Student: What makes this site hard to bind?

Tutor: It mixes two chemistries. Greasy side chains form a patch that wants to be covered, while arginines, a lysine and glutamates around it want charged or polar partners. A binder has to satisfy both without crowding either. The target is a DUF4440 domain-containing protein from Chitinibacteraceae, and the binder is a nanobody.

Student: Here are the starting sequences, each numbered straight along the chain.
Target: MQTANLLDQLRTAEVRLHGTQIRQDHEQLCQLLHANFVEIGRTGLQFDRANIIEALKVETPYRVWSQDYELQVFSPELVLLRYKSAKLLDDDQLANCAVRSSIWKLEAENWQMIFHQGTAIEAFKKTQNYS
Starting nanobody: QVQLQESGGGLVQAGGSLRLSCAASGNISSNDVMGWYRQAPGKEREFVAGIFGSGKTEYADSVKGRFTISRDNAKNTVYLQMNSLKPEDTAVYYCAVISISEGLGGAGDDYWGQGTQVTVSS

Predicted structure:
Amino acid sequence: MQTANLLDQLRTAEVRLHGTQIRQDHEQLCQLLHANFVEIGRTGLQFDRANIIEALKVETPYRVWSQDYELQVFSPELVLLRYKSAKLLDDDQLANCAVRSSIWKLEAENWQMIFHQGTAIEAFKKTQNYS
Amino acid sequence: QVQLQESGGGLVQAGGSLRLSCAASGNISSNDVMGWYRQAPGKEREFVAGIFGSGKTEYADSVKGRFTISRDNAKNTVYLQMNSLKPEDTAVYYCAVISISEGLGGAGDDYWGQGTQVTVSS
């Protein structure tokens, strides 16, 4: 699989996970998240697949901005995706800026996220194109 | 839109106990995590304990077996019972409400209290 095509595929999957439609869709979350999924948040809190699926049921919607996606391939079935994220405010300003790392594992022809970590950073400059 | 008020800090001898309380005002989801962080002089703020809406608890290794977190959802209040206190527990303790919606690359807001001082003397 060519790296550029895989980057586009996984970036698209990651951006779907930022959107309210998918975040409040139990079946879609179960398809995109590995059974052993674990996340470490920006504050150092660790949570698992069940925690996040339950919490997202009642999430108040907001918009996410993300950019600067980079892919590192360890094997045909295991990759690391890194990017910058932020809350997109109504005046186009960014809040809660973070760098993100996610590990994706190919299981039975479906890529599933098995790990995610966010680290808070200072504000970054938006690019001209939304990834 | 969420405000947090800590109480219960103070000066205590090593081996003693304190109970911290944090009352939240505003709209808190029962699914948000409520927790405690602390910051000693010259150190980074560190996680102490958290309690999920499900009742699941998490503790830093340094406090396991000595501290107990609990929550009263009807009062929007979280408690930290601190037993067998050591001088190393001296810090400003901050209450937090952590939006779990920051997960999966999300950017939800977190809320922090003003902090309450805990001092443990030898």
């Amino acid at each position: 699989m060519q790296t550029a095509n895989l980057l586009d595929q996984l970036r698209t999957a990651e951006v779907r996970l930022h959107g309210t439609q998918i975040r409040q869709d139990h079946e879609q979350l179960c398809q995109l998240l590995h059974a052993n999924f674990v996340e470490i948040g920006r504050t150092g809190l660790q949570f698992d697949r069940a925690n996040i699926i339950e919490a997202l049921k009642v999430e108040t919607p907001y918009r996410v901005w993300s950019q600067d996606y980079e892919l590192q391939v360890f094997s045909p079935e295991l990759v690391l995706l890194r990017y910058k994220s932020a809350k997109l405010l109504d005046d186009d300003q960014l809040a809660n800026c973070a760098v993100r790392s996610s590990i994706w594992k190919l299981e039975a022809e479906n890529w599933q996220m098995i790990f995610h970590q966010g680290t808070a950073i200072e504000a970054f400059k938006k690019t001209q194109n939304y990834s | 839109q969420v405000q947090l008020q800590e109480s219960g800090g103070g000066l205590v001898q090593a081996g003693g106990s304190l109970r911290l309380s944090c009352a939240a005002s505003g709209n808190i989801s029962s699914n948000d995590v409520m927790g405690w962080y602390r910051q000693a002089p010259g150190k980074e703020r560190e996680f102490v304990a958290g309690i999920f809406g499900s009742g699941k608890t998490e503790y830093a290794d340094s406090v396991k077996g000595r501290f107990t977190i609990s929550r009263d959802n009807a009062k929007n209040t979280v408690y930290l019972q601190m037993n067998s206190l050591k001088p190393e527990d001296t810090a400003v303790y901050y209450c937090a409400v952590i939006s779990i919606s920051e997960g999966l690359g999300g950017a939800g807001d977190d809320y922090w209290g003003q902090g309450t001082q805990v001092t443990v003397s030898s």

Tutor: Keep in mind that the structures are modelled, and each effect on binding is a computed estimate of the interface rather than a laboratory measurement.

Student: Let's begin in CDR3, the binder's longest loop. What does Glu102→Ile do?

Tutor: It ranks worse than the start, so the starting design stays the running best. Glu102 forms a salt bridge with target Arg42, and its side chain also hydrogen-bonds to that residue's backbone. Ile102 turns instead to target Leu33, Ile52 and Leu56. Probably the new greasy contacts don't repay the lost charge pairing.

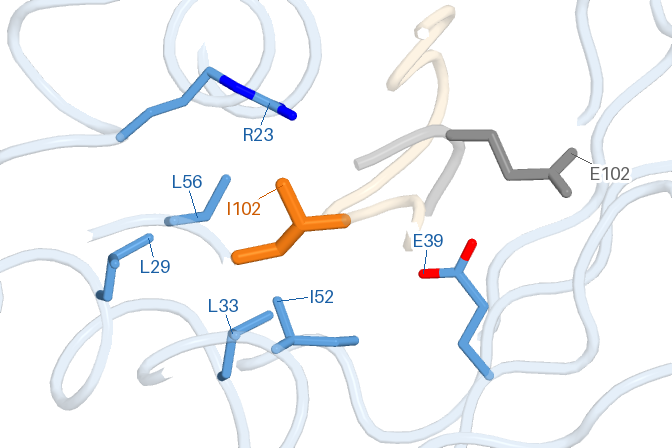
Glu102→Ile, with the old side chain in gray, the new one in orange and target residues Arg23, Leu29, Leu33, Glu39, Ile52 and Leu56 in blue; the old binder is laid onto the new pose. Only one of the repeated predictions is pictured each time, with dashes for its possible hydrogen bonds; a bond that most other predictions lack is treated as absent in the text.

Student: What about Phe52→Asn + Ile100→Leu, which pairs a CDR2 change with one in CDR3?

Tutor: The variant is predicted to bind about as well as the running best, and isn't carried forward. Phe52 packs on target Phe47 and Asn51; Asn52 has no steady contact. Leu100 keeps Ile100's contacts with Phe47, Asn51 and Ala55 and adds Ile52. One change may offset the other, but the pair can't show that.

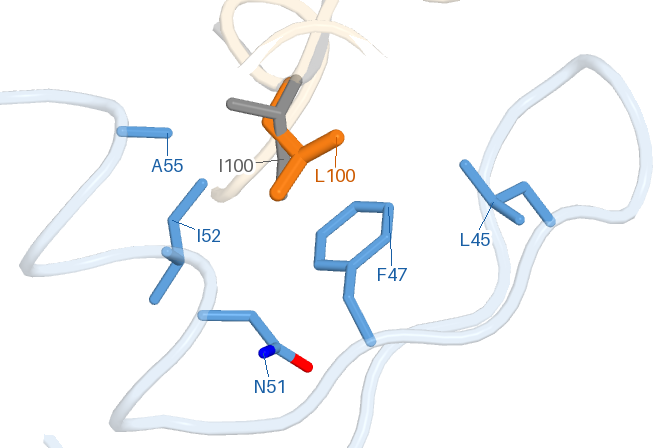
Ile100→Leu beside target residues Leu45, Phe47, Asn51, Ile52 and Ala55.

Student: And Phe52→Leu alone?

Tutor: Again there is no real change in silico, and the running best stays put. Leu52 still packs on target Phe47, but trades Asn51 for Leu45. Both side chains are greasy, which may be why the swap is tolerated.

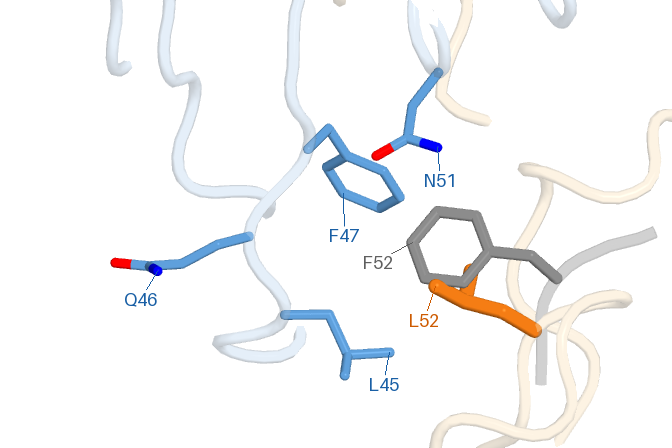
Phe52→Leu beside target residues Leu45, Gln46, Phe47 and Asn51.

Student: Back in CDR3, how does Ile100→Met + Gly103→Ala fare?

Tutor: It outperforms the starting design in silico and becomes the running best. Met100 holds on to target Phe47, Asn51 and Ala55 and also reaches Ile52. Ala103 keeps the backbone hydrogen bond to Arg23 that Gly103 made, while its small side chain packs on Phe47 and Ile52. The added greasy contact plausibly helps, though the two substitutions can't be credited separately.

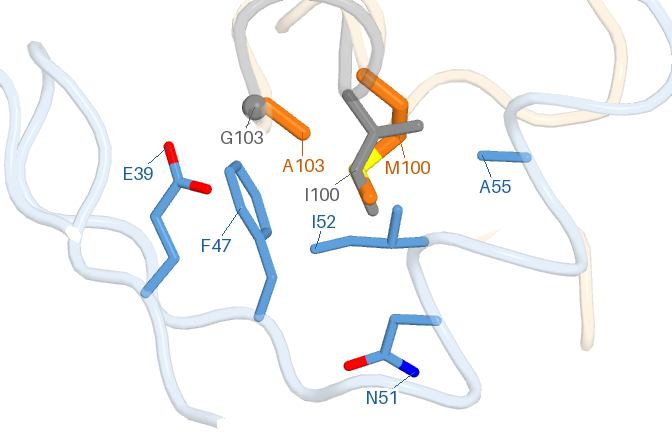
Ile100→Met + Gly103→Ala beside target residues Glu39, Phe47, Asn51, Ile52 and Ala55.

Student: Now Asn31→Ser + Ile98→Ala, one in CDR1 and one in CDR3?

Tutor: This one is expected to reduce affinity, so both original residues remain. Asn31 packs on target Ala55 and Val58, and Ser31 keeps only Ala55. Ile98 packs on Thr43 and Leu45, whereas Ala98 has no steady contact. The smaller side chains leave less surface covered, a likely reason, but the blame can't be divided.

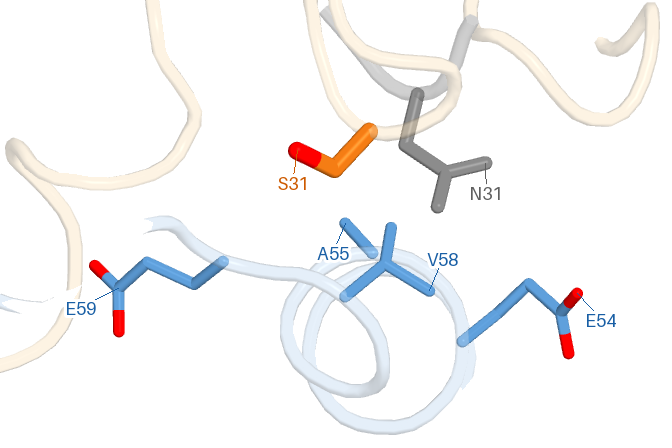
Asn31→Ser beside target residues Glu54, Ala55, Val58 and Glu59.

Student: What happens with Ala107→Pro, further along CDR3?

Tutor: It ranks better and is carried forward as the running best. Ala107 packs on target Ala86 and Lys87, with backbone hydrogen bonds to Tyr62 and Asn96. Pro107 gives up the bond to Tyr62 but packs on Tyr62 and Val64 as well as Ala86 and Lys87. That broader nonpolar contact may account for the predicted gain.

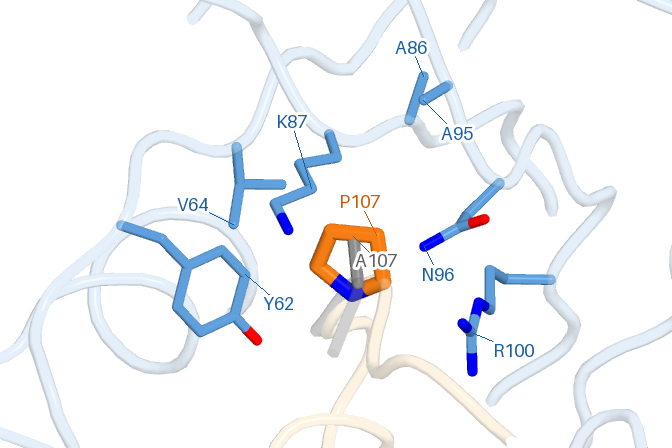
Ala107→Pro beside target residues Tyr62, Val64, Ala86, Lys87, Ala95, Asn96 and Arg100.

Student: Suppose we try Asn31→Tyr + Gly105→Tyr, putting an aromatic ring in CDR1 and another in CDR3?

Tutor: The variant ranks far worse, and neither tyrosine is kept. Before the change, Asn31 packs on target Ala55 and Val58, and the backbone of Gly105 hydrogen-bonds to His116. The model can't place either new side chain reliably, so the contacts don't explain the drop or say which tyrosine matters more.

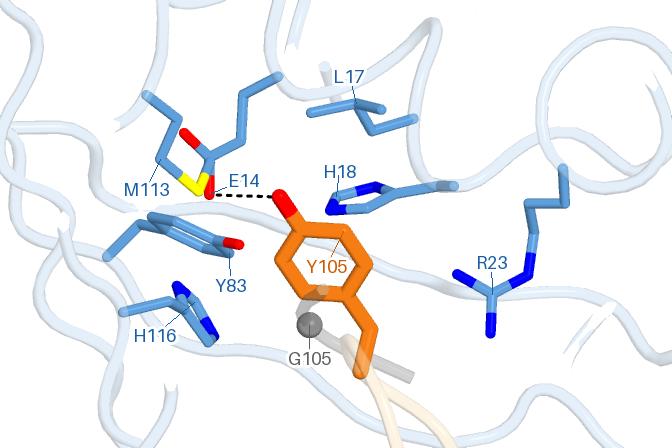
Gly105→Tyr beside target residues Glu14, Leu17, His18, Arg23, Tyr83, Met113 and His116.

Student: Then Ala103→Ile + Pro107→Leu, both in CDR3?

Tutor: Together they are expected to hurt binding badly, and the running best is unchanged. Ile103 keeps Ala103's contacts with target Phe47 and Ile52 and adds Glu39 and Leu56. Leu107 loses Pro107's packing on Tyr62 and Val64, though it still touches Ala86 and Lys87. More contact at 103 doesn't rescue the variant; crowding there is possible, but the pair leaves it unproven.

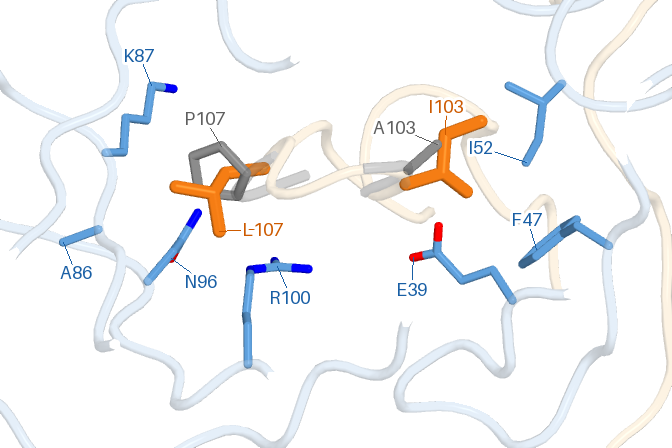
Ala103→Ile + Pro107→Leu beside target residues Glu39, Phe47, Ile52, Ala86, Lys87, Asn96 and Arg100.

Student: Does Glu102→His suit the same polar corner?

Tutor: It underperforms the running best in silico, so Glu102 stays. In the running best, Glu102 forms salt bridges with target Arg42 and Arg100, despite sitting near the like-charged Glu39. His102 hydrogen-bonds to both arginines but has no negative charge to offer them, which probably costs more than easing the tension with Glu39 returns.

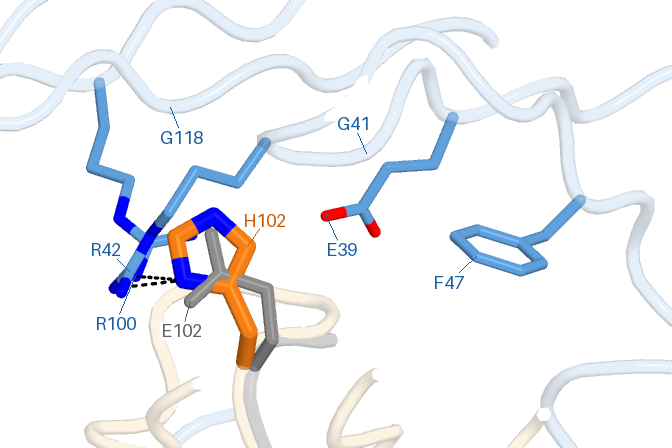
Glu102→His beside target residues Glu39, Gly41, Arg42, Phe47, Arg100 and Gly118.

Student: How about Ser101→Ala + Gly105→His?

Tutor: It ranks far worse and is set aside. Ser101 hydrogen-bonds to target Glu59 through its side chain and to Arg23 through its backbone, while Gly105 has its backbone bond to His116. Alanine can't replace the serine's hydroxyl, but both new residues are modelled without confidence, so the cause stays open.

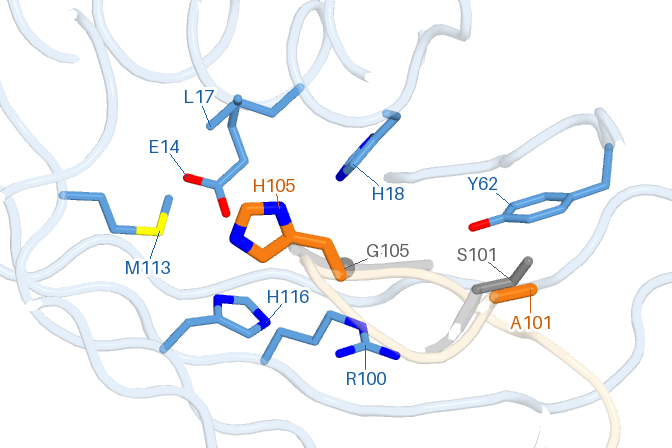
Ser101→Ala + Gly105→His beside target residues Glu14, Leu17, His18, Tyr62, Arg100, Met113 and His116.

Student: And Gly105→Leu + Asp110→Thr, at the middle and end of the loop?

Tutor: That variant is predicted to bind far more weakly, so the running best holds. Leu105 packs on target Glu14, Leu17, His18, Met113 and His116, but the backbone bond to His116 gives way to one with Glu39. Thr110 still packs on Thr43 yet loses Asp110's salt bridge with Arg42. That lost charge pairing may contribute; the share due to Leu105 is unknown.

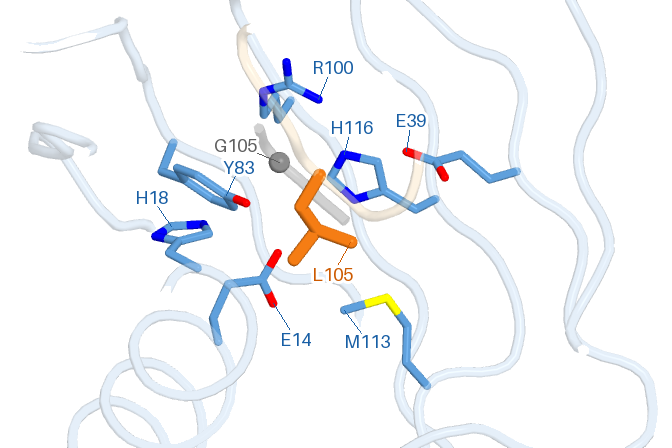
Gly105→Leu beside target residues Glu14, His18, Glu39, Tyr83, Arg100, Met113 and His116.

Student: What of Glu102→Leu + Ala103→Asn, two neighbors?

Tutor: Here too the computed result is far worse, and neither substitution is retained. Leu102 still packs on target Arg42, but the salt bridges to Arg42 and Arg100 are gone. Asn103 gains a hydrogen bond to Glu39 and loses the packing on Phe47. Losing the negative charge is a likely part of the harm, though not separable from the change at 103.

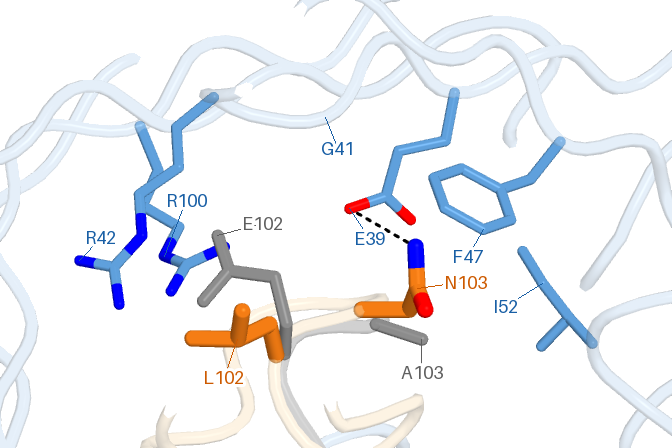
Glu102→Leu + Ala103→Asn beside target residues Glu39, Gly41, Arg42, Phe47, Ile52 and Arg100.

Student: Consider Phe52→Trp + Pro107→Ser?

Tutor: It ranks worse, leaving Phe52 and Pro107 in place. Trp52 keeps its packing on target Asn51 but loses Phe47. Ser107 regains a backbone hydrogen bond to Tyr62 while giving up packing on Tyr62 and Val64. Reduced nonpolar contact at both positions may explain the result, without showing which matters more.

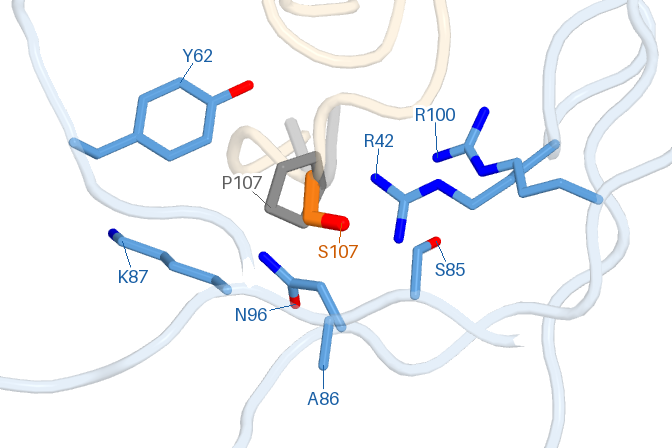
Pro107→Ser beside target residues Arg42, Tyr62, Ser85, Ala86, Lys87, Asn96 and Arg100.

Student: Now Asn31→Ser + Glu58→Ala, in CDR1 and CDR2?

Tutor: The pair is expected to enhance affinity, and it becomes the running best. Ser31 keeps the packing on target Ala55 but loses Val58. Glu58 makes only marginal contact with Gln46 and Asn51, and Ala58 has no steady contact at all. The direct contacts therefore don't explain the gain, and neither substitution can claim it.

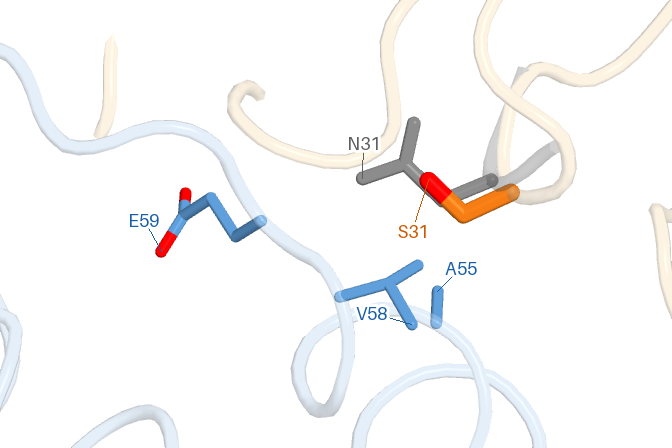
Asn31→Ser beside target residues Ala55, Val58 and Glu59.

Student: And Ala103→Leu by itself?

Tutor: It ranks far worse, so Ala103 stays. Leu103 keeps the backbone bond to target Arg23 and the packing on Phe47 and Ile52, and adds Glu39. Nearby, Met100 loses its contact with Ile52 and Tyr37 its hydrogen bond to the backbone of Thr43. The larger side chain probably disturbs its surroundings more than it helps.

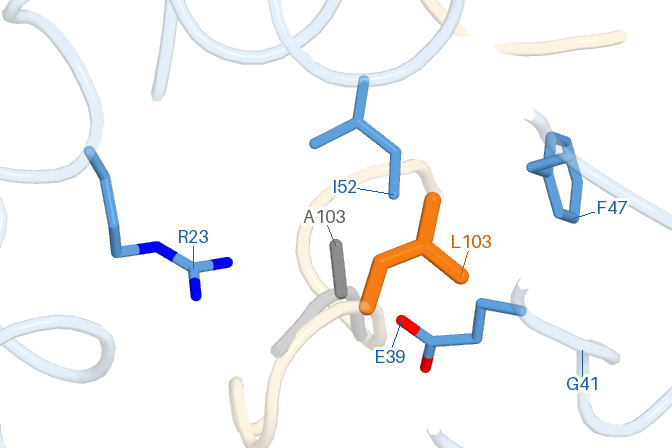
Ala103→Leu beside target residues Arg23, Glu39, Gly41, Phe47 and Ile52.

Student: Which design stands at the end?

Tutor: The one carrying Asn31→Ser, Glu58→Ala, Ile100→Met, Gly103→Ala and Ala107→Pro. It ranks far better than the start in silico, though whether it truly binds is unknown.
Final nanobody: QVQLQESGGGLVQAGGSLRLSCAASGNISSSDVMGWYRQAPGKEREFVAGIFGSGKTAYADSVKGRFTISRDNAKNTVYLQMNSLKPEDTAVYYCAVISMSEALGGPGDDYWGQGTQVTVSS

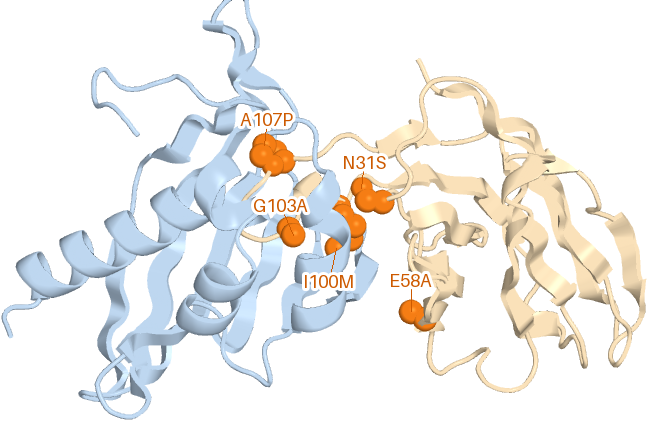
The whole final complex, with the target in pale blue, the binder in pale orange and the side chains that differ from the start as orange spheres.

Student: So what does this target want from a binder?

Tutor: The predictions favor a CDR3 that carries most of the interface. Position 102 wants a negative charge facing target Arg42 and Arg100: isoleucine and histidine each rank worse alone, and leucine does so in a pair. Position 100 suits a flexible, greasy side chain over Phe47 and Ile52, with methionine favored only alongside Ala103. At 103, small is best supported, since leucine alone is badly disfavored. Proline fits 107, where it covers Tyr62 and Val64.

Keep Gly105: tyrosine, histidine and leucine all accompany large predicted losses, though always with a second substitution. Keeping Ser101, Asp110 and Ile98 is also prudent, on similarly shared evidence. Position 52 accepts leucine as readily as phenylalanine, and serine at 31 looks acceptable in the right company. Above all, the predictions warn against trading away charge pairs for grease, and against assuming that a bigger side chain with more contacts will rank higher.